Designing a minibinder against a DUF5666 domain-containing protein

Our target is a DUF5666 domain-containing protein from Bacteroidota, possibly one domain of it: MTRYFTAALILLLMSCSGNSTETKDKDKYQKSQESMEEVEQKNPQRFLSAKIDTKKNLLGQTVVKGTITSTAKIVSFKDVSITLRFFSKTGALLEEDQDTVFETVSPGSSVKFKTKYFAPKDSDSVSVTVTGAKL

Our starting design is a 71-residue minibinder: QRRLSKKERRKLMYRKMKEILEEYLAAGEEATEEEREEFEELLDEFRDMYGDPPDDEGAELIRLYKKLKAQ

Structure prediction before any mutation:
């Protein structure tokens, strides 16, 4: 007798609980992807990084070979905007140059680029920052 | 702010390429394989900048490089 009443109570609780649990954010997955897509679209520089290697050529130009990597999950980026900064041996900023990499970077992928500069006098090092992209 | 115009950059490139090619020719030095590849890359870049037909500066650089290759 007591066992049957206990089982009935449990079934009622599971029915109410199950119904509430089963109707949990049915769009949760889709809404989460839409939110991430918006973040990626609005903030490309958060999901793009660049690494460079530099050499001098016969003309004394600084040859910049780089790789742009995307950590985005959904959005492809194109026309990646970069800023190159040239520093003296003592770390003084000598020049900023802006450039665009006309490649498409798929989610989780990388692209290579090469560019050449007549660097300012006394330049010792170069850094790169991704500043934006198009969709 | 050191951004050279496209025309100024081309002129600087012409002067530097001519100077180096003439130095190699005057010294009678053979270019290494790496140096030849680099000269050819630079000539291609210069050609892209002056379009068709080649101008006198482009033709001069090509002439100097052909002399260097022949020695």
């Amino acid at each position: 007798m007591t066992r049957y009443f206990t089982a009935a109570l449990i079934l009622l609780l599971m029915s109410c609980s199950g119904n509430s649990t089963e109707t949990k954010d049915k769009d949760k997955y889709q809404k989460s992807q839409e939110s991430m897509e918006e973040v990626e679209q609005k903030n490309p520089q958060r999901f793009l990084s660049a690494k460079i290697d530099t050499k001098k050529n016969l003309l004394g130009q600084t040859v910049v070979k780089g790789t742009i990597t995307s950590t985005a999950k959904i959005v492809s980026f194109k026309d990646v905007s970069i800023t190159l900064r040239f520093f003296s041996k003592t770390g003084a900023l000598l020049e900023e140059d802006q450039d665009t990499v006309f490649e498409t970077v798929s989610p989780g992928s990388s692209v290579k680029f090469k560019t050449k500069y007549f660097a300012p006098k006394d330049s010792d090092s170069v850094s790169v920052t991704v500043t934006g992209a198009k969709l | 702010q050191r951004r050279l115009s496209k025309k100024e950059r081309r002129k600087l490139m012409y002067r530097k390429m001519k100077e180096i090619l003439e130095e190699y020719l005057a010294a009678g030095e053979e270019a290494t394989e790496e140096e030849r590849e680099e000269f050819e890359e630079l000539l291609d870049e210069f050609r892209d900048m002056y379009g068709d037909p080649p101008d006198d500066e482009g033709a001069e650089l090509i002439r100097l490089y052909k002399k260097l290759k022949a020695q």

The site centres on target loop residues L58, L59 and F118, which are covered by the binder's first two helices. Beside this hydrophobic patch, binder glutamates pair with K114 and K116 on a target strand, and the binder's N-terminal loop reaches target D97. Nothing here has been measured: all structures and outcomes are predictions.

Each candidate carries mutations in the binder and is compared with the working design, our best so far.

Candidate 1. In helix 1, L12 and K16 rest on target F118, K16 also meets target L59, and I20 grazes the target's two leucines. F39, in helix 2, lies against target L58. If we introduce L12->F + K16->I + I20->V + F39->R, what we see is looser predicted binding. The model finds no reliable pose. Putting a charge in place of a ring that covers a leucine is one plausible cause.

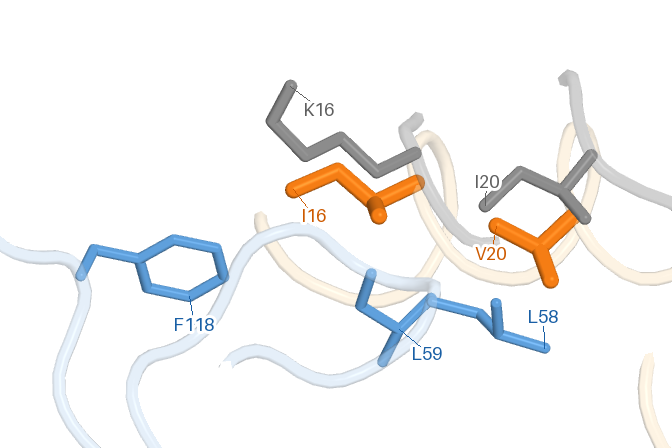
K16->I and I20->V near target L58, L59 and F118, with old side chains gray, new ones orange and target residues blue. Dashes in these pictures mark polar contacts in a single prediction; only those that persist from model to model count as bonds in the text.

Candidate 2. We try L42->G + E45->D + L68->V. In helix 2, L42 contacts target L59 and E45 pairs with target K116, while L68 in helix 3 has no steady contact. In simulations, this variant is predicted to bind less favorably than the working design. Its placement is uncertain, so contacts cannot tell us which mutation matters.

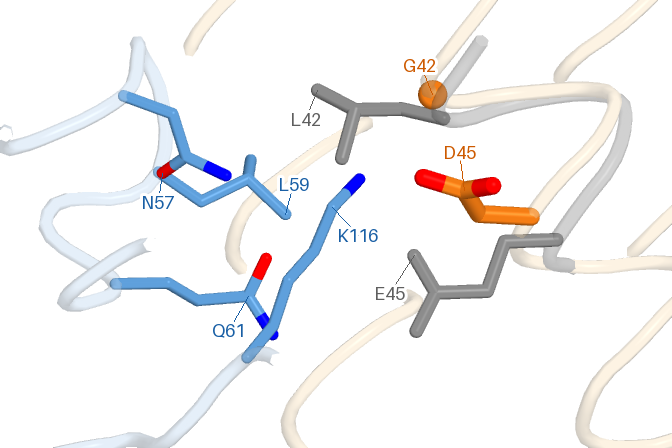
L42->G and E45->D, overlaid on the earlier pose, near target N57, L59, Q61 and K116.

Candidate 3. E35->D + F39->L + L42->A alters helix 2, where E35 and F39 lie against target L58 and L42 against target L59. The predicted interaction suffers, and no dependable pose emerges. Shrinking all three side chains at once may leave the leucines poorly covered.

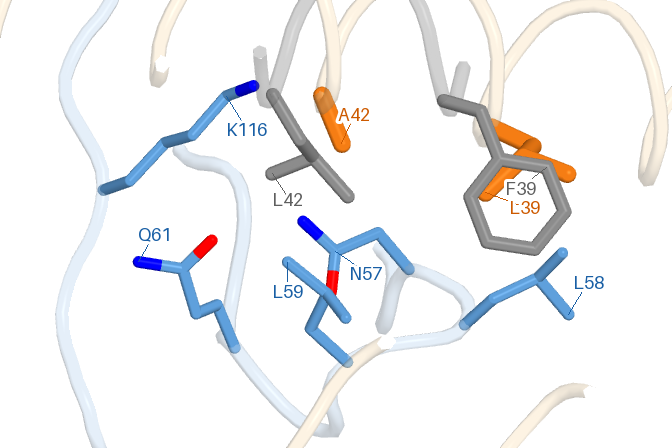
L42->A and F39->L near target N57, L58, L59, Q61 and K116.

Candidate 4. Next is L12->K + K16->R + I20->T + E41->M. The helix 1 residues face the target's hydrophobic patch, and E41 in helix 2 forms salt bridges with target K114 and K116. Predicted affinity is diminished, with no clear docking position. The mismatch may run both ways, with more polarity facing the patch and no charge at 41 for the lysines.

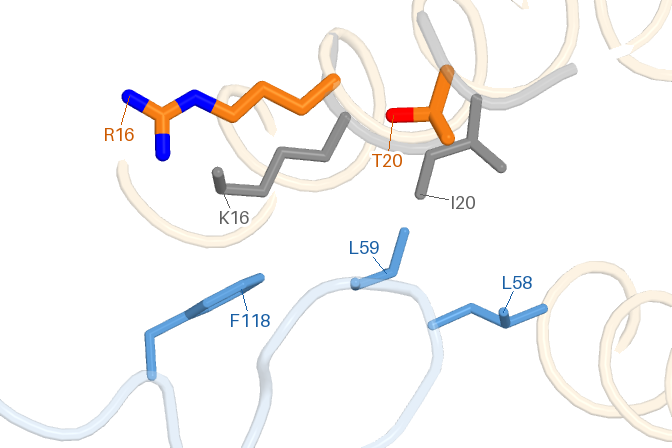
K16->R and I20->T, overlaid on the earlier pose, near target L58, L59 and F118.

Candidate 5. R2, in the N-terminal loop, brushes target E95, and I20 grazes target L58 and L59. If we introduce R2->N + I20->K, the model predicts tighter binding, and this becomes the working design. N2 now brushes target D97 and Q98, while K20 keeps a light touch on the leucines. Such faint contacts do not explain the gain.

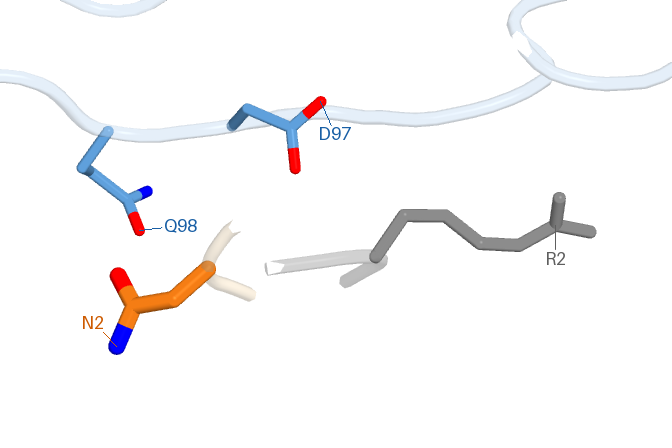
R2->N near target D97 and Q98, with the old binder overlaid on the new pose.

Candidate 6. Consider L12->F + E35->D + E41->Q + E45->V. L12 sits on target F118 and E35 on target L58, while E41 and E45 pair with target K114 and K116 respectively. The simulated variant is expected to bind far less favorably, and it does not settle into a trustworthy pose. Neutralizing both partners of the lysines is a likely contributor.

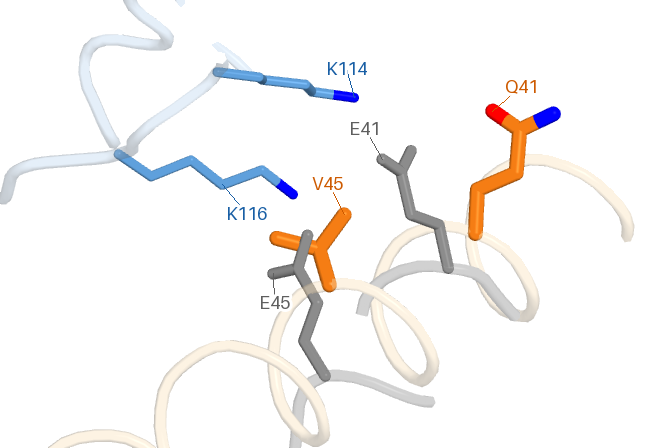
E41->Q and E45->V, overlaid on the earlier pose, near target K114 and K116.

Candidate 7. We make Q1->N + R3->H + E45->D. Q1 skims target E95, E96 and D97, R3 by now has no steady partner, and E45 pairs with target K116. The predicted interaction benefits, so we carry all three forward. N1 gains a backbone hydrogen bond to target D97, H3 remains free, and the shorter D45 keeps the salt bridge. The new bond may help anchor the loop.

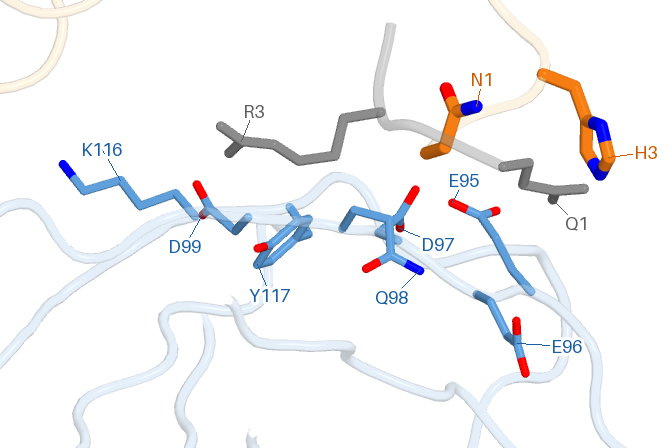
Q1->N and R3->H near the target's E95 to D99 stretch, K116 and Y117.

Candidate 8. K16->D + E38->Y changes one residue in each main helix. K16 lies on target F118, while E38 fits against target N57 and L58 and hydrogen-bonds to that leucine's backbone. Predicted affinity falls sharply. The binder adopts a different pose, with neither new residue in steady contact. Aspartate lacks lysine's long hydrocarbon stem, and tyrosine probably cannot reproduce the backbone bond.

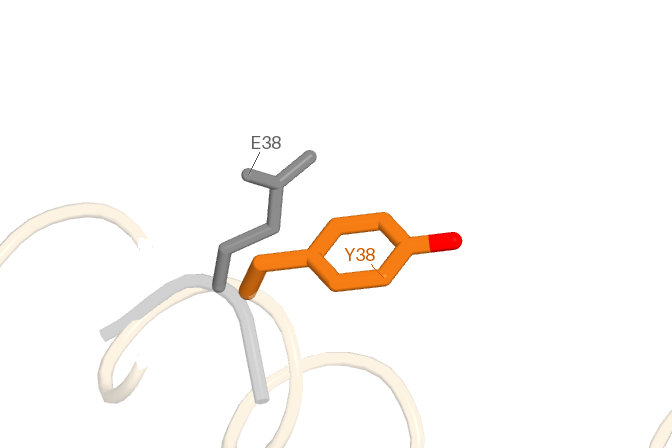
E38->Y, with the old binder overlaid on the new pose and no target residue near enough to draw.

Candidate 9. K16 and E38 make those same contacts, and E41 and D45 engage the target's lysines. If we introduce K16->N + E38->W + E41->I + D45->G, we see much looser predicted binding. No convincing pose remains, perhaps because helix 2 gives up its salt bridges and its backbone bond together.

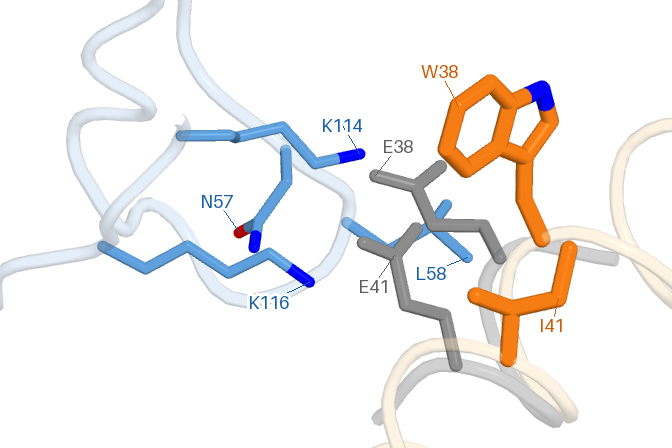
E38->W and E41->I, overlaid on the earlier pose, near target N57, L58, K114 and K116.

Candidate 10. Now take E35->R + E38->R + L42->W, where the glutamates contact target L58 and L42 contacts target L59. In simulations, the variant is predicted to bind far less favorably and cannot be placed reliably. The arginines bring positive charge toward a lysine-bearing surface, and tryptophan may crowd the target loop.

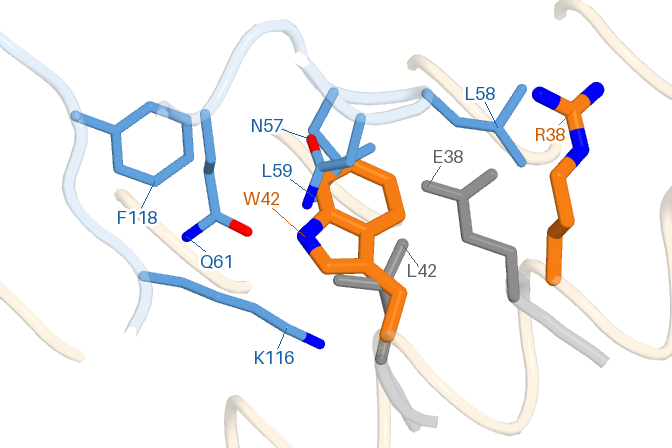
E38->R and L42->W, overlaid on the earlier pose, near target N57, L58, L59, Q61, K116 and F118.

Candidate 11. In F39->L + E41->D + L42->E, we replace residues touching target L58, the lysine pair and L59, respectively. The modelled interaction suffers badly, and the pose is unresolved. A carboxylate beside target L59 could be costly, as could the smaller side chains at 39 and 41.

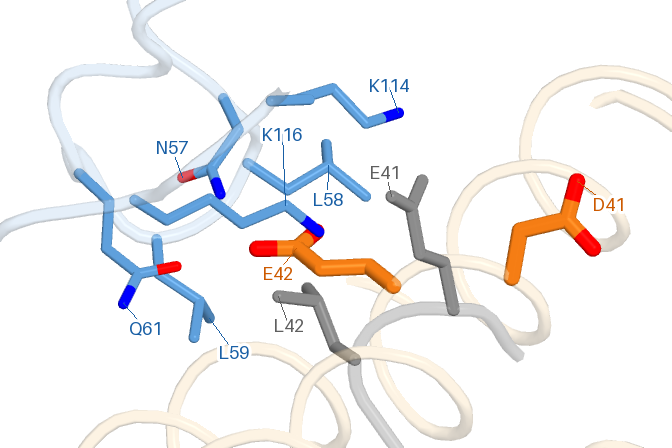
E41->D and L42->E, overlaid on the earlier pose, near target N57, L58, L59, Q61, K114 and K116.

Candidate 12. We test K20->I + L42->N + D45->E. K20 and L42 both lie against target L59, and D45 pairs with target K116. Predicted affinity is greatly diminished, with no firm pose. Two mutations restore starting residues, so suspicion falls on the polar amide at 42, although undoing parts of earlier gains may also count.

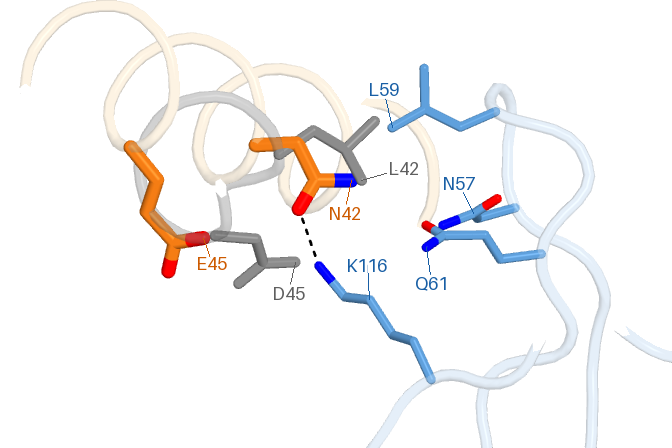
L42->N and D45->E near target N57, L59, Q61 and K116.

Candidate 13. M13 in helix 1 touches target L59 and F118, E38 bonds to the backbone of target L58, L42 meets target L59, and loop residue D52 has no steady contact. If we introduce M13->L + E38->D + L42->G + D52->G, we see tighter predicted binding and have a new working design. L13 stays on target F118, D38 preserves the glutamate's contacts, G42 only grazes target L59, and G52 remains free. Elsewhere, binder Y24 reaches target L58, F39 adds target L59, and E34 pairs with target K55. Smaller side chains may let the helices settle differently around the loop. L42->G also appeared in candidate 2, so its accompanying residues seem to matter.

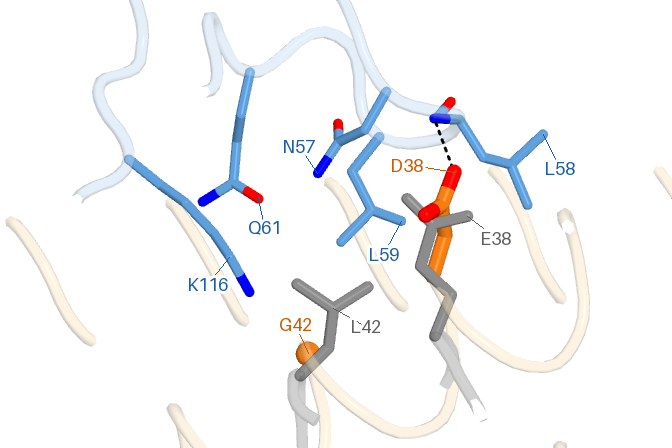
E38->D and L42->G near target N57, L58, L59, Q61 and K116.

Candidate 14. We turn to N1->D + F39->Y + E41->D + D45->E. N1 makes backbone-mediated hydrogen bonds with target E95, D97 and F118, F39 covers both target leucines, and the acids hold the target's lysines. The simulated variant is expected to bind far less favorably, with no credible pose. The acidic target strand may repel D1, and the hydroxyl of Y39 may fit poorly against leucines.

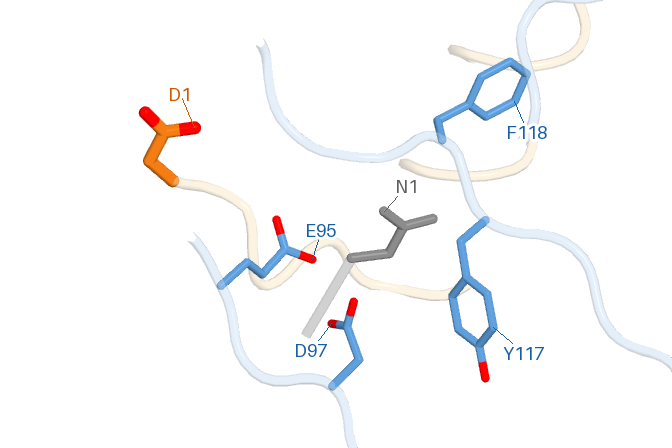
N1->D, overlaid on the earlier pose, near target E95, D97, Y117 and F118.

Candidate 15. Here we have L12->I + K20->R + E35->I + E41->A. L12 contacts target F118, K20 and E35 flank target L58, and E41 bridges target K114 and K116. The predicted interaction suffers heavily, and the placement becomes uncertain. Alanine cannot form those salt bridges, though the other mutations may share responsibility.

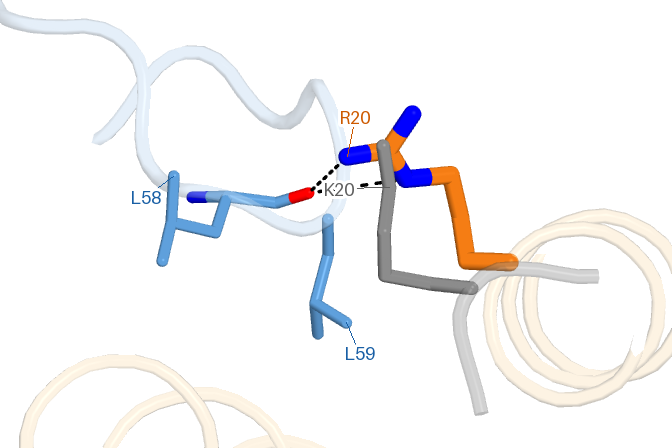
K20->R near target L58 and L59.

Candidate 16. H3->P + E41->Q replaces a loop residue brushing target E95 and the glutamate between target K114 and K116. Predicted affinity is diminished. Q41 only skims the lysines, and P3 lightly touches target E96 and D97. Binder N1 loses its backbone bonds to target E95 and D97, as does N2 to target D97. Lost charge and a proline-constrained loop could each contribute.

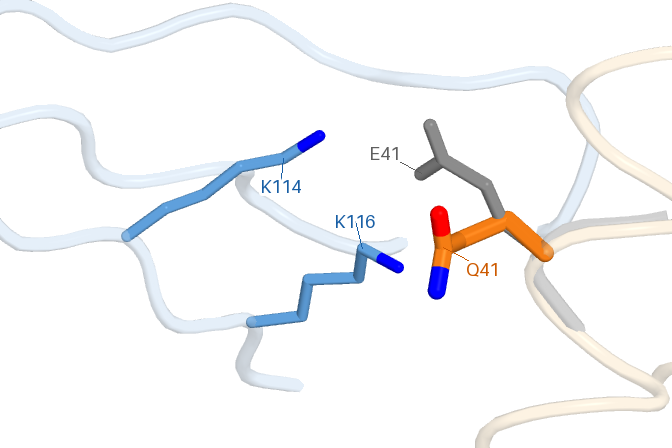
E41->Q near target K114 and K116.

Candidate 17. L4 in the loop and D44 in helix 2 have no steady contacts, and G42 grazes target L59. If we introduce L4->M + G42->A + D44->E, predicted binding holds about steady, and we keep the working design. M4 and E44 stay free, and A42 still only grazes the leucine. Binder N1 loses its bond to target D97 and F39 its contact with target L59, yet a methyl group at 42 appears tolerable.

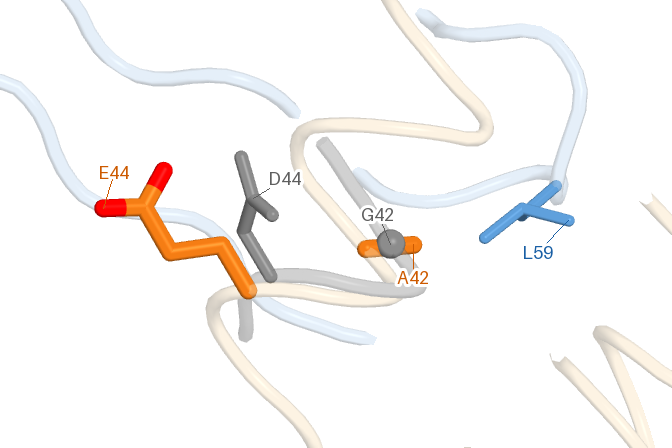
G42->A and D44->E, with target L59.

Candidate 18. We try R15->K + M17->V + F46->H. M17 in helix 1 rests on target L59, whereas R15 in that helix and F46 in helix 2 have no steady target contact. In simulations, the variant is predicted to bind more favorably, and we adopt it. V17 keeps the leucine contact, while K15 and H46 gain none. Compact valine may fit well here, but the contacts do not account for the improvement.

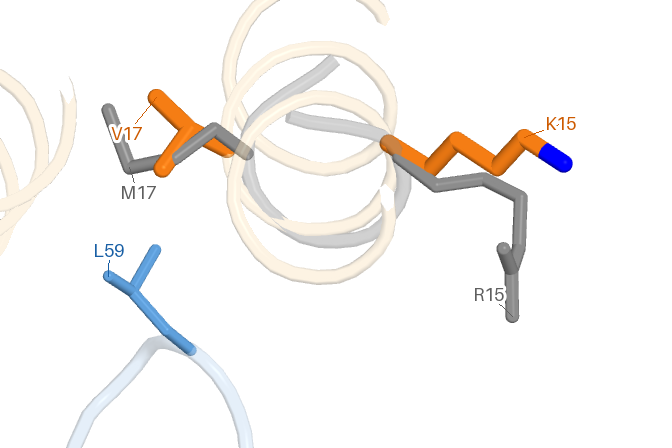
M17->V and R15->K, with target L59.

Our best design overall combines the mutations of candidates 5, 7, 13 and 18. It is predicted to bind far better than the start, with a confidently modelled interface.

Its sequence is: NNHLSKKERRKLLYKKVKEKLEEYLAAGEEATEEEREDFEEGLDDHRDMYGGPPDDEGAELIRLYKKLKAQ

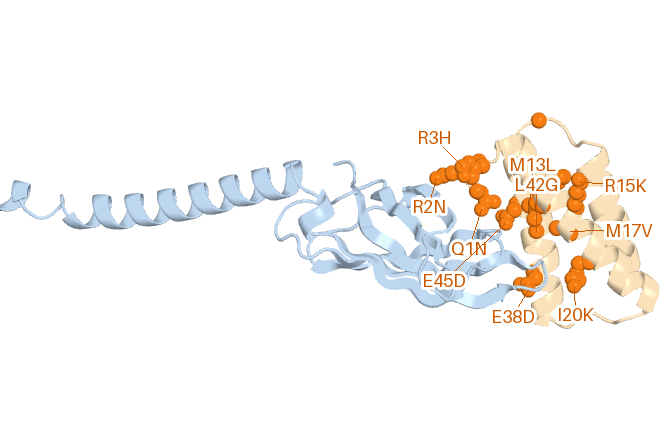
The final complex, with the target pale blue, the binder pale orange and side chains that differ from the start as orange spheres.

So what does this target want? Because the mutations came in groups, our lessons about single positions are inferences. The predictions favor hydrophobic cover for the target's loops: binder L12, L13 and the stem of K16 on F118, V17 and F39 on L59, and K20, Y24, E35 and F39 around L58. Position 38 suits an acid that can bond to the backbone of target L58. Position 42 accommodates glycine or alanine in the later designs, while tryptophan, glutamate and asparagine appear there only in candidates predicted to be much weaker.

Around that core, the predictions favor acids at binder 34, 41 and 45, facing target K55, K114 and K116. Glutamate at 41 looks especially worth keeping, since every candidate replacing it fares worse. Asparagines at 1 and 2 suit a loop that hydrogen-bonds along target E95 to D97. The predictions argue against neutralizing or reversing these helix 2 acids, putting bulky rings at 38, or introducing aspartate at 1 or proline at 3.